Substitutions in a nanobody against a clostridial phosphopantetheine attachment site

The target was the phosphopantetheine attachment site from an unclassified Clostridium.

Target sequence: MEPLRLLQEILSEYTDAAVTPSASLIEDLGLDSFLIVYFLTQAEERLGFQIDESEFETIVTIGDVLELAEKAKQS

Starting nanobody, numbered sequentially along the chain: QVQLQESGGGLVQAGGSLRLSCAASGSDEIINVWGWYRQAPGKQREFVAISTERFSLYAGSVKGRFTISRDNAKNTVYLQMNSLEPEDTAVYYCNVIWDKRQYWGQGTQVTVSA

Predicted complex (target, then binder):
Amino acid sequence: MEPLRLLQEILSEYTDAAVTPSASLIEDLGLDSFLIVYFLTQAEERLGFQIDESEFETIVTIGDVLELAEKAKQS
Amino acid sequence: QVQLQESGGGLVQAGGSLRLSCAASGSDEIINVWGWYRQAPGKQREFVAISTERFSLYAGSVKGRFTISRDNAKNTVYLQMNSLEPEDTAVYYCNVIWDKRQYWGQGTQVTVSA
């Protein structure tokens, strides 16, 4: 299954907004800190990578998550 | 269906400590992410702390003073609150996500007197 599709499935219960690569987690999707952390842990599990604790601060959009996942595959 | 029960709140002088507990029942699996929030009168509910399986995150206003920890065998999360200030006065809520649904406790009152 395509990575974006997996992220959309994770978020389907928590937002009615469009989950696109440009969508911001807070401003467009309306997620609070708890839901963001939960979402990121699910993304780690479903996409098979780990987000370093310092990298959490860099994540603003869905595209940022996709980039981190792709970068982890290349290492 | 998950039910959450907070306990450990109370009245304490500034500089004091309290330990909050939140026990979950109705989950047949380990809960991976636990949260603590608080709400003071007339204010919006605010994030306090999150515990994941790998690390813990804190609001800046409580970092260094509060510690979240968990006991998976008891299906319980804790919030150790040290160096309490009057500004920490609030109802404290725990929350979880289980089976794609978010659950909240009823809250426990913490009152910090000057």

Every structure and binding outcome here came from computation rather than experiment.

For T52→N, R54→Y and I97→Y in the binder, the model expected binding to fall sharply. In the starting design, T52 had rested on target T41, R54 had formed a salt bridge with target E44, and I97 had packed against target Y14, F34 and Y38. The variant could not be placed reliably, so a lost charge pair and crowding among the aromatic rings were only possible explanations. The starting sequence remained the working design, to be replaced only by a variant predicted to improve on it.

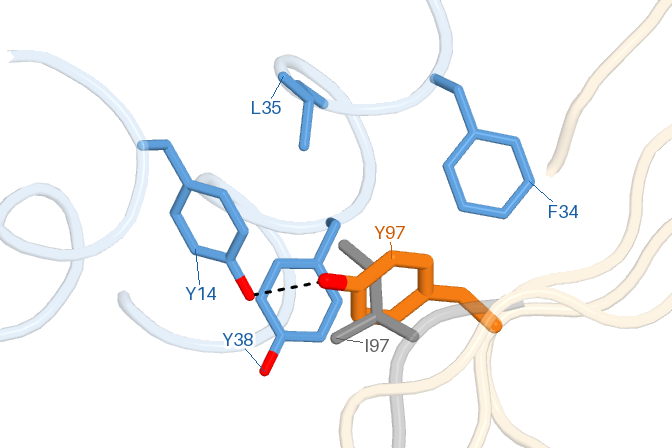
Binder I97→Y, with the old side chain in gray, the new one in orange, and target Y14, F34, L35 and Y38 in blue. Each close-up shows one of several predicted models, with close polar atoms joined by dashes; some don't hold up in repeat predictions, and the text doesn't count them.

The I50→Q, I97→R and Q102→L variant looked, in the prediction, like a far worse binder than the working design. I50 had lain against target S33, F34 and V37, and both I97 and Q102 had touched that same F34. No dependable pose emerged, perhaps because polar glutamine and charged arginine are costly to bury against a hydrophobic surface.

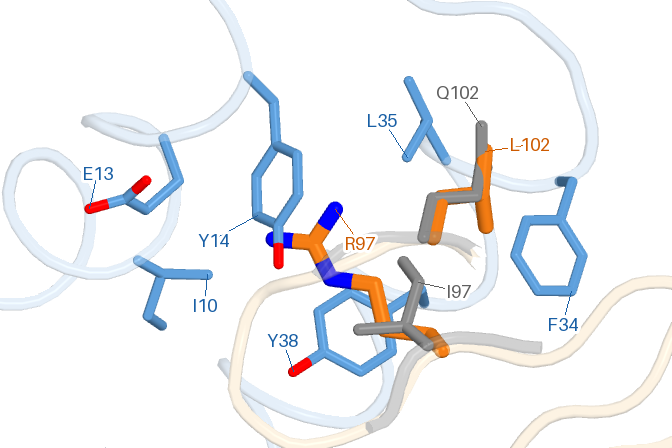
Binder I97→R and Q102→L, laid onto the earlier pose, near target Y14, F34, L35 and Y38.

Once R54→K, S56→H and R101→N were in the sequence, computed affinity was essentially unchanged. Lysine preserved the salt bridge to target E44 and the hydrogen bond to the backbone of target I51, suggesting that either positive side chain could serve. The other two positions had only grazed the target. The substitutions were not kept.

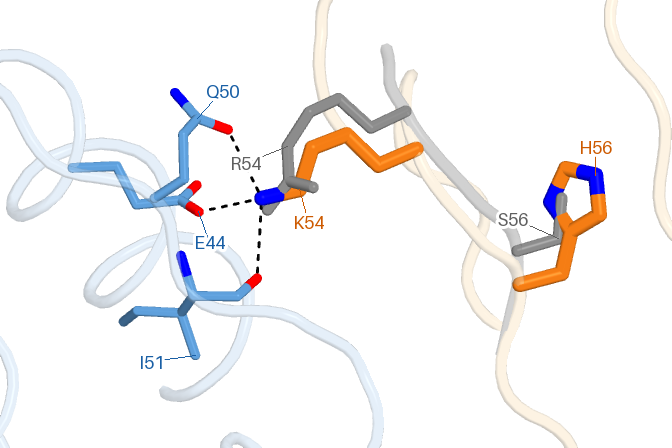
Binder R54→K and S56→H with target E44, Q50 and I51.

Predicted affinity for the W34→M and Q102→R variant stayed about the same. Binder position 34 hardly reached the target with either side chain. R102 kept the contact with target F34 and added a salt bridge to target D32 and packing on target L35. These extra contacts brought no evident benefit, and the working design stood.

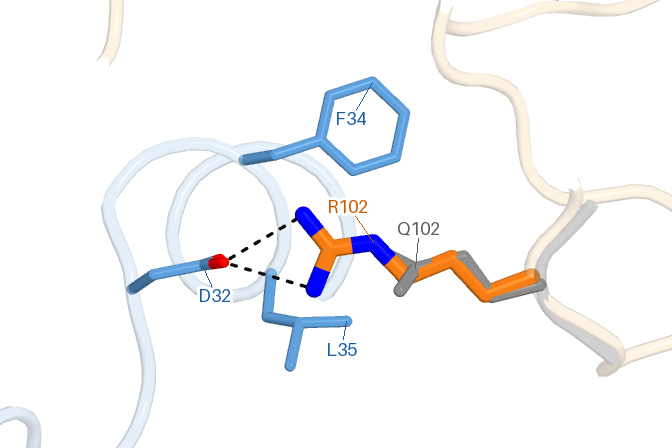
Binder Q102→R with target D32, F34 and L35.

For V33→F and W34→M, the model expected binding to hold. Phenylalanine covered target F34 and Y38, as valine had, and extended to target T41, while M34 stayed peripheral. Meanwhile binder T52 lost target T41 and binder I97 lost target Y14, so gains and losses may have cancelled. Neither substitution was adopted.

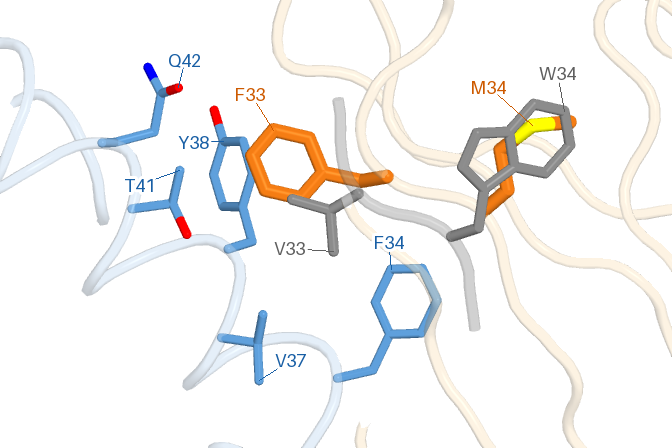
Binder V33→F and W34→M with target F34, Y38 and T41.

The I50→Y, N95→W and K100→N variant was modelled as a much worse binder than the working design. I50 and N95 had both met target F34, and K100 had lain against target E13. Two bulky rings may have left too little room for target F34, although without a trustworthy pose the new contacts were unknown.

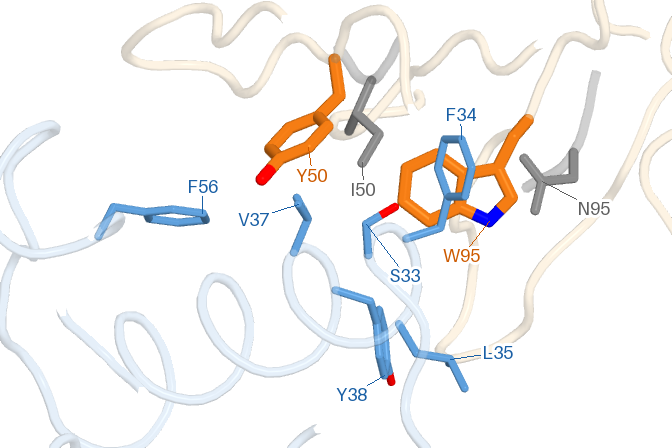
Binder I50→Y and N95→W with target S33, F34 and V37.

With R54→S, F55→Y and L57→K in place, predicted affinity was lower. S54 gave up the salt bridge to target E44, and Y55 left target E53 and F56 to hydrogen-bond with target T41 and E44. K57 paired with target E44 and E53, but the binder shifted, and its framework residue Y37 lost hydrogen bonds to target D32 and the F34 backbone. The new salt bridges apparently did not repay the disruption.

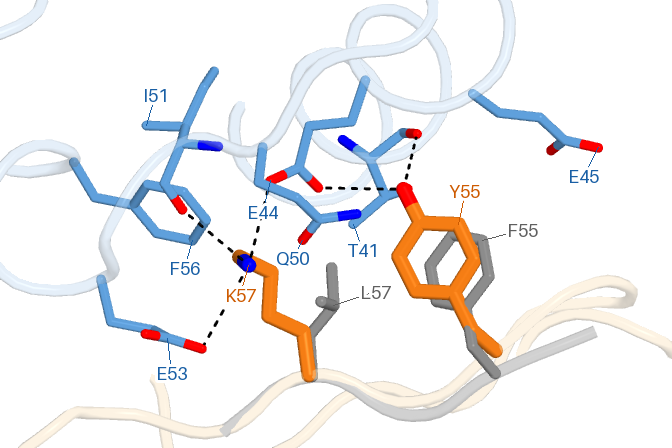
Binder L57→K and F55→Y, with the old binder laid onto the new pose, near target T41, E44, E53 and F56.

Predicted affinity for the V33→F and K100→G variant went down. Here F33 reached target Y38 and T41 but missed target F34. G100 kept the backbone hydrogen bond to target Y14, which needs no side chain, but lost the packing on target E13. Either loss, or glycine's flexibility, could have contributed.

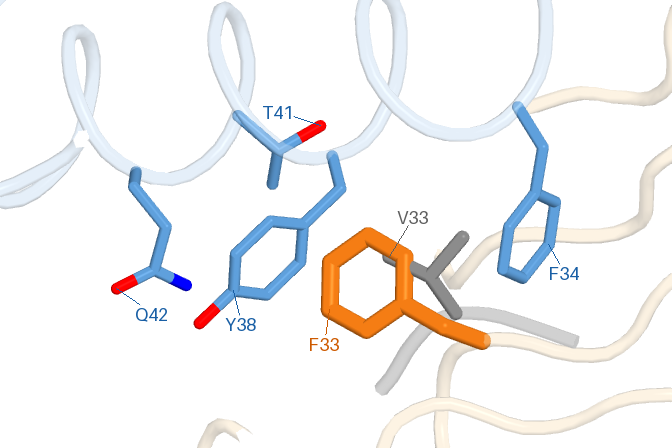
Binder V33→F with target F34, Y38, T41 and Q42.

For V33→F, T52→L and F55→W, the model expected binding to fall. F33 again missed target F34, and position 52 moved from target T41 to V37. Despite its size, W55 lost target F56, and neighbouring R54 lost its hydrogen bond to target I51. Larger side chains may have fitted this CDR2 loop poorly.

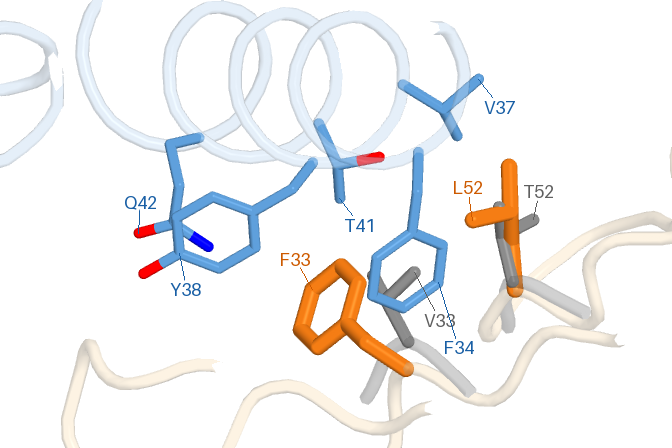
Binder V33→F and T52→L with target F34, V37, Y38 and T41.

The V33→F and Q102→R variant looked, in the prediction, like a better binder than the working design. F33 spread across target F34, V37, Y38 and T41, a helical face suited to a broad hydrophobic ring. R102 formed a salt bridge with target D32 and lay along target F34 and L35. Each substitution had been neutral alongside W34→M, so neither could take the credit alone. Both entered the working design.

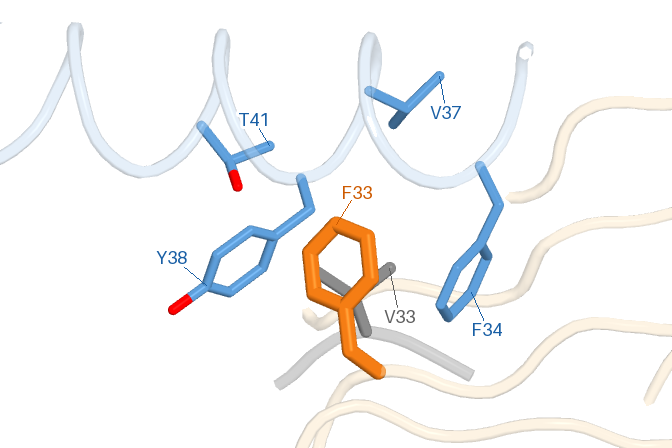
Binder V33→F with target F34, V37, Y38 and T41.

Once I50→F, R54→F and R102→K were introduced, computed affinity was far lower. I50 had fitted against target F34 and V37, while R54 and R102 had paired with target E44 and D32, respectively. The model found no convincing arrangement. Phenylalanine could not replace the charge at position 54 and may have been too large at 50.

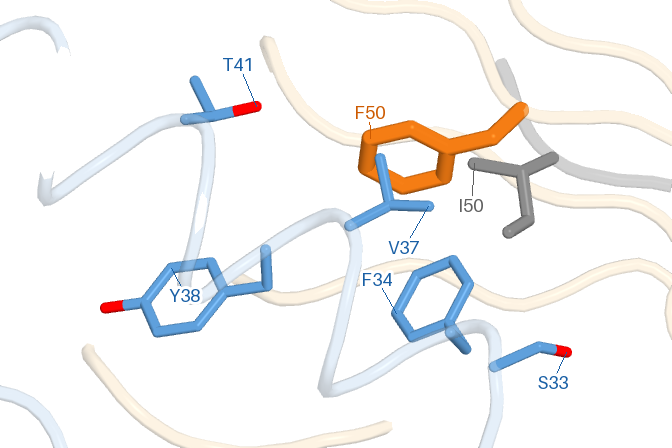
Binder I50→F with target S33, F34 and V37.

Predicted affinity for the F33→H, I50→D and L57→D variant dropped steeply. All three original side chains had touched target V37, and no reliable pose survived their replacement. Plausibly, the polar groups spoiled this hydrophobic cover, and the aspartates were repelled by an already acidic target.

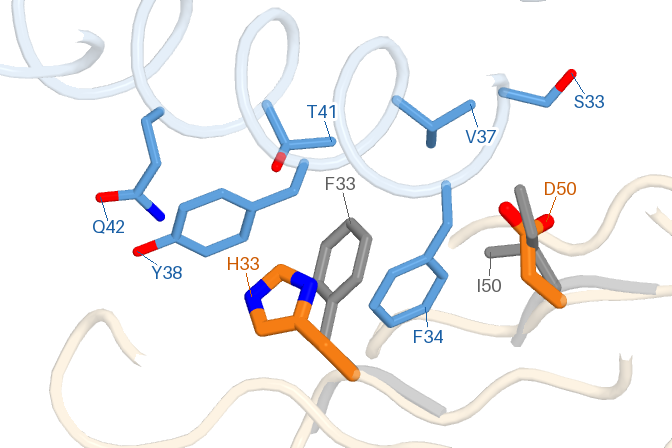
Binder I50→D and F33→H, laid onto the earlier pose, near target F34, V37 and Y38.

For W34→M, F55→L and L57→M, the model expected binding to rise. Leucine retained phenylalanine's contacts with target V37, E53 and F56, M57 kept target V37 but lost E53, and M34 remained marginal. In the framework, binder Y37 gained packing on target D32 and binder F47 on target F34, yet R102 lost its salt bridge. These mixed changes did not clearly explain the gain. All three substitutions joined the working design.

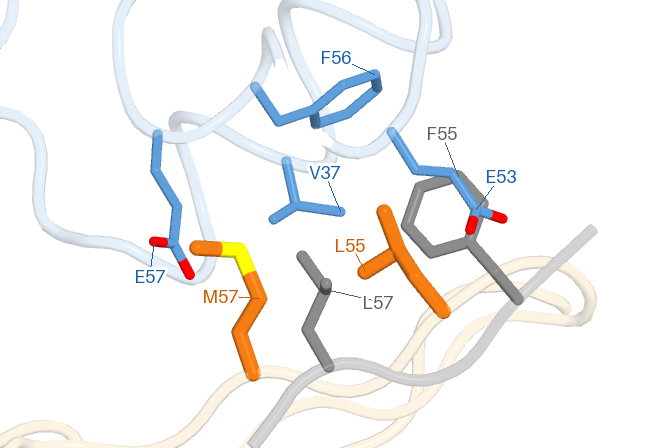
Binder F55→L and L57→M with target V37, E53, F56 and E57.

The L55→T, N95→D and I97→V variant was modelled as a worse binder than the working design. T55 traded packing on target V37, E53 and F56 for a hydrogen bond to that E53. D95 and V97 kept their predecessors' partners, though D95 set a charge against target F34. That charge and the lost hydrophobic cover were both plausible costs.

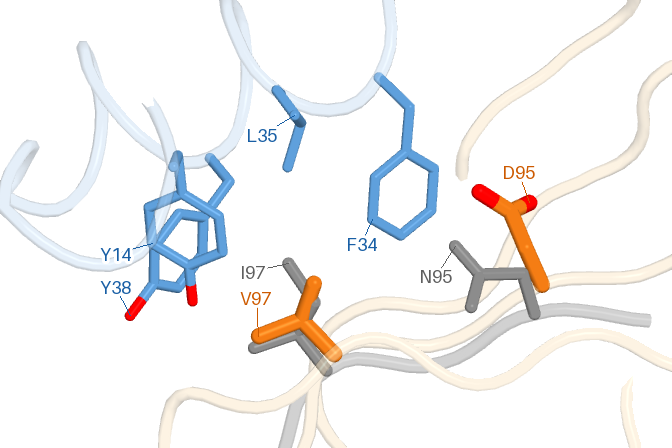
Binder I97→V and N95→D with target Y14, F34, L35 and Y38.

With F33→A, L55→E and R102→G in the sequence, expected affinity was much lower. The substitutions removed the ring covering target F34, Y38 and T41 and the side chain touching target L35, and put an acid where leucine had met target E53. Lost packing and repulsion seemed likely, but the pose was too uncertain to show either.

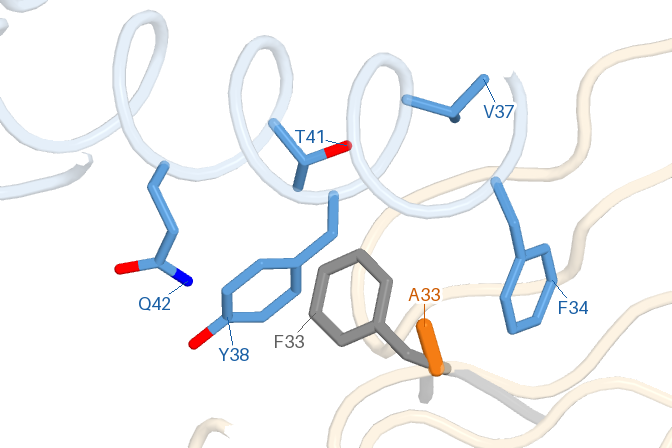
Binder F33→A with target F34, V37, Y38 and T41.

Predicted affinity for the L55→D and N95→Y variant went far down. Aspartate probably suited leucine's site on target V37, E53 and F56 poorly, and tyrosine may have crowded target F34 where the smaller asparagine had fitted. The model could not settle on a placement.

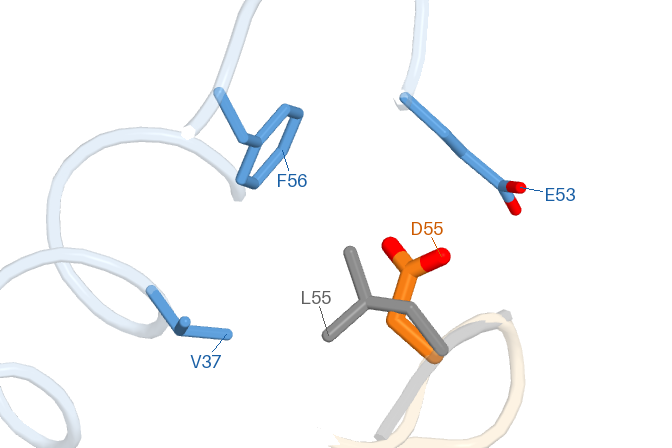
Binder L55→D, laid onto the earlier pose, near target V37, E53 and F56.

For F33→I, L55→F and R102→E, the model expected binding to fall a long way. I33 and F55 kept the same partners, while E102 only brushed target F34 and L35, and binder M57 lost target V37. These modest changes hardly explained so large a drop. Repulsion between E102 and target D32 was one possibility.

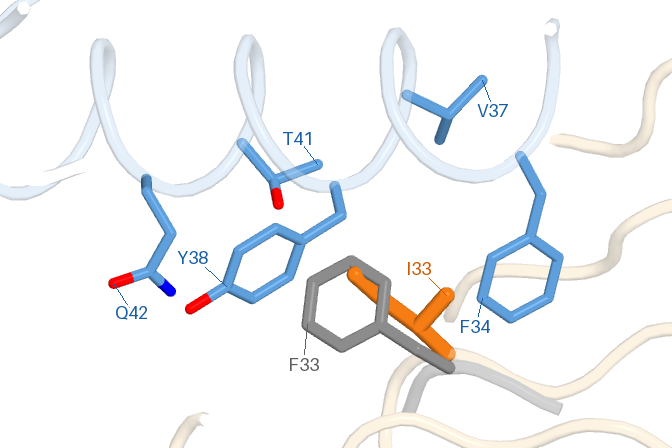
Binder F33→I with target F34, Y38 and T41.

The R54→P, L55→R and I97→E variant looked, by computation, like a far worse binder than the working design. Proline lost the salt bridges to target E44 and E53 and the hydrogen bond to target I51. R55 took over the E44 bridge but left target V37. E97 hydrogen-bonded to target Y14 while holding a charge against target F34 and Y38, probably a poor exchange for isoleucine.

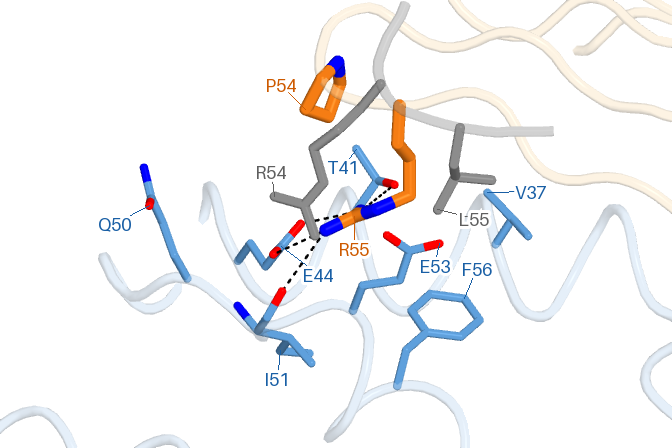
Binder L55→R and R54→P with target V37, E44, I51, E53 and F56.

Once F33→T and N95→L were in the sequence, predicted affinity was lower. T33 still touched target F34 and Y38 but no longer reached T41, and binder L55 lost target V37. L95 met target F34 as asparagine had. Reduced cover of the helix may have mattered, though the two substitutions could not be separated.

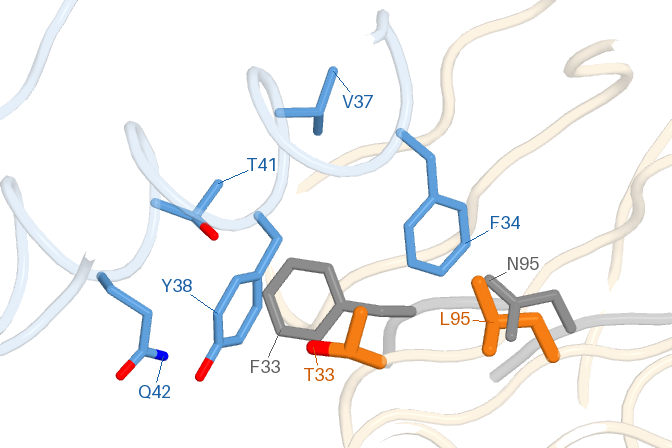
Binder F33→T and N95→L with target F34, V37, Y38 and T41.

The best design overall carried V33→F, W34→M, F55→L, L57→M and Q102→R. It was predicted to bind better than the starting nanobody, with moderate confidence in the modelled interface.

Final sequence: QVQLQESGGGLVQAGGSLRLSCAASGSDEIINFMGWYRQAPGKQREFVAISTERLSMYAGSVKGRFTISRDNAKNTVYLQMNSLEPEDTAVYYCNVIWDKRRYWGQGTQVTVSA

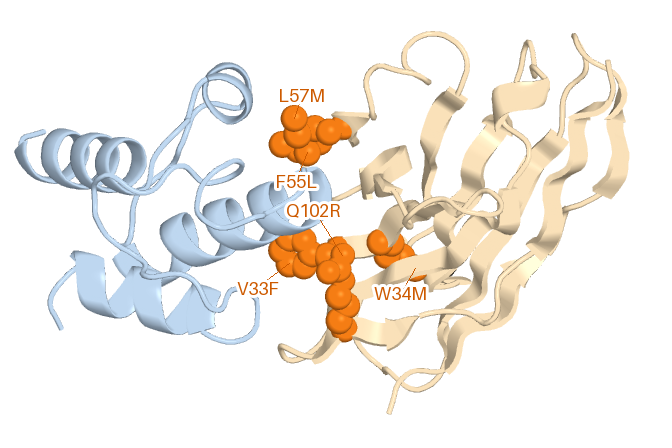
The final complex, with the target in pale blue, the binder in pale orange and the side chains that differ from the start as orange spheres.

The predictions favored close, largely hydrophobic cover of target F34, V37 and Y38. On the binder, this meant phenylalanine at 33, isoleucine at 50 and 97, and a small, neutral asparagine at 95, supported by framework Y37 and F47 near target D32. Leucine at 55 and methionine at 57 added cover on target V37, with the leucine also reaching target F56. At the acidic edges, the predictions favored positive side chains: arginine or lysine at binder 54 facing target E44, and arginine at 102 near target D32 and L35, although its salt bridge was absent from the final model.

The predictions disfavored replacing binder I50, removing the charge at 54, putting large rings at 95 or polar side chains at 55, and adding acids to this face. Each of these was tried alongside other substitutions, so they were patterns rather than isolated effects. Overall, the predictions favored preserving the hydrophobic fit over trading it for new hydrogen bonds or salt bridges.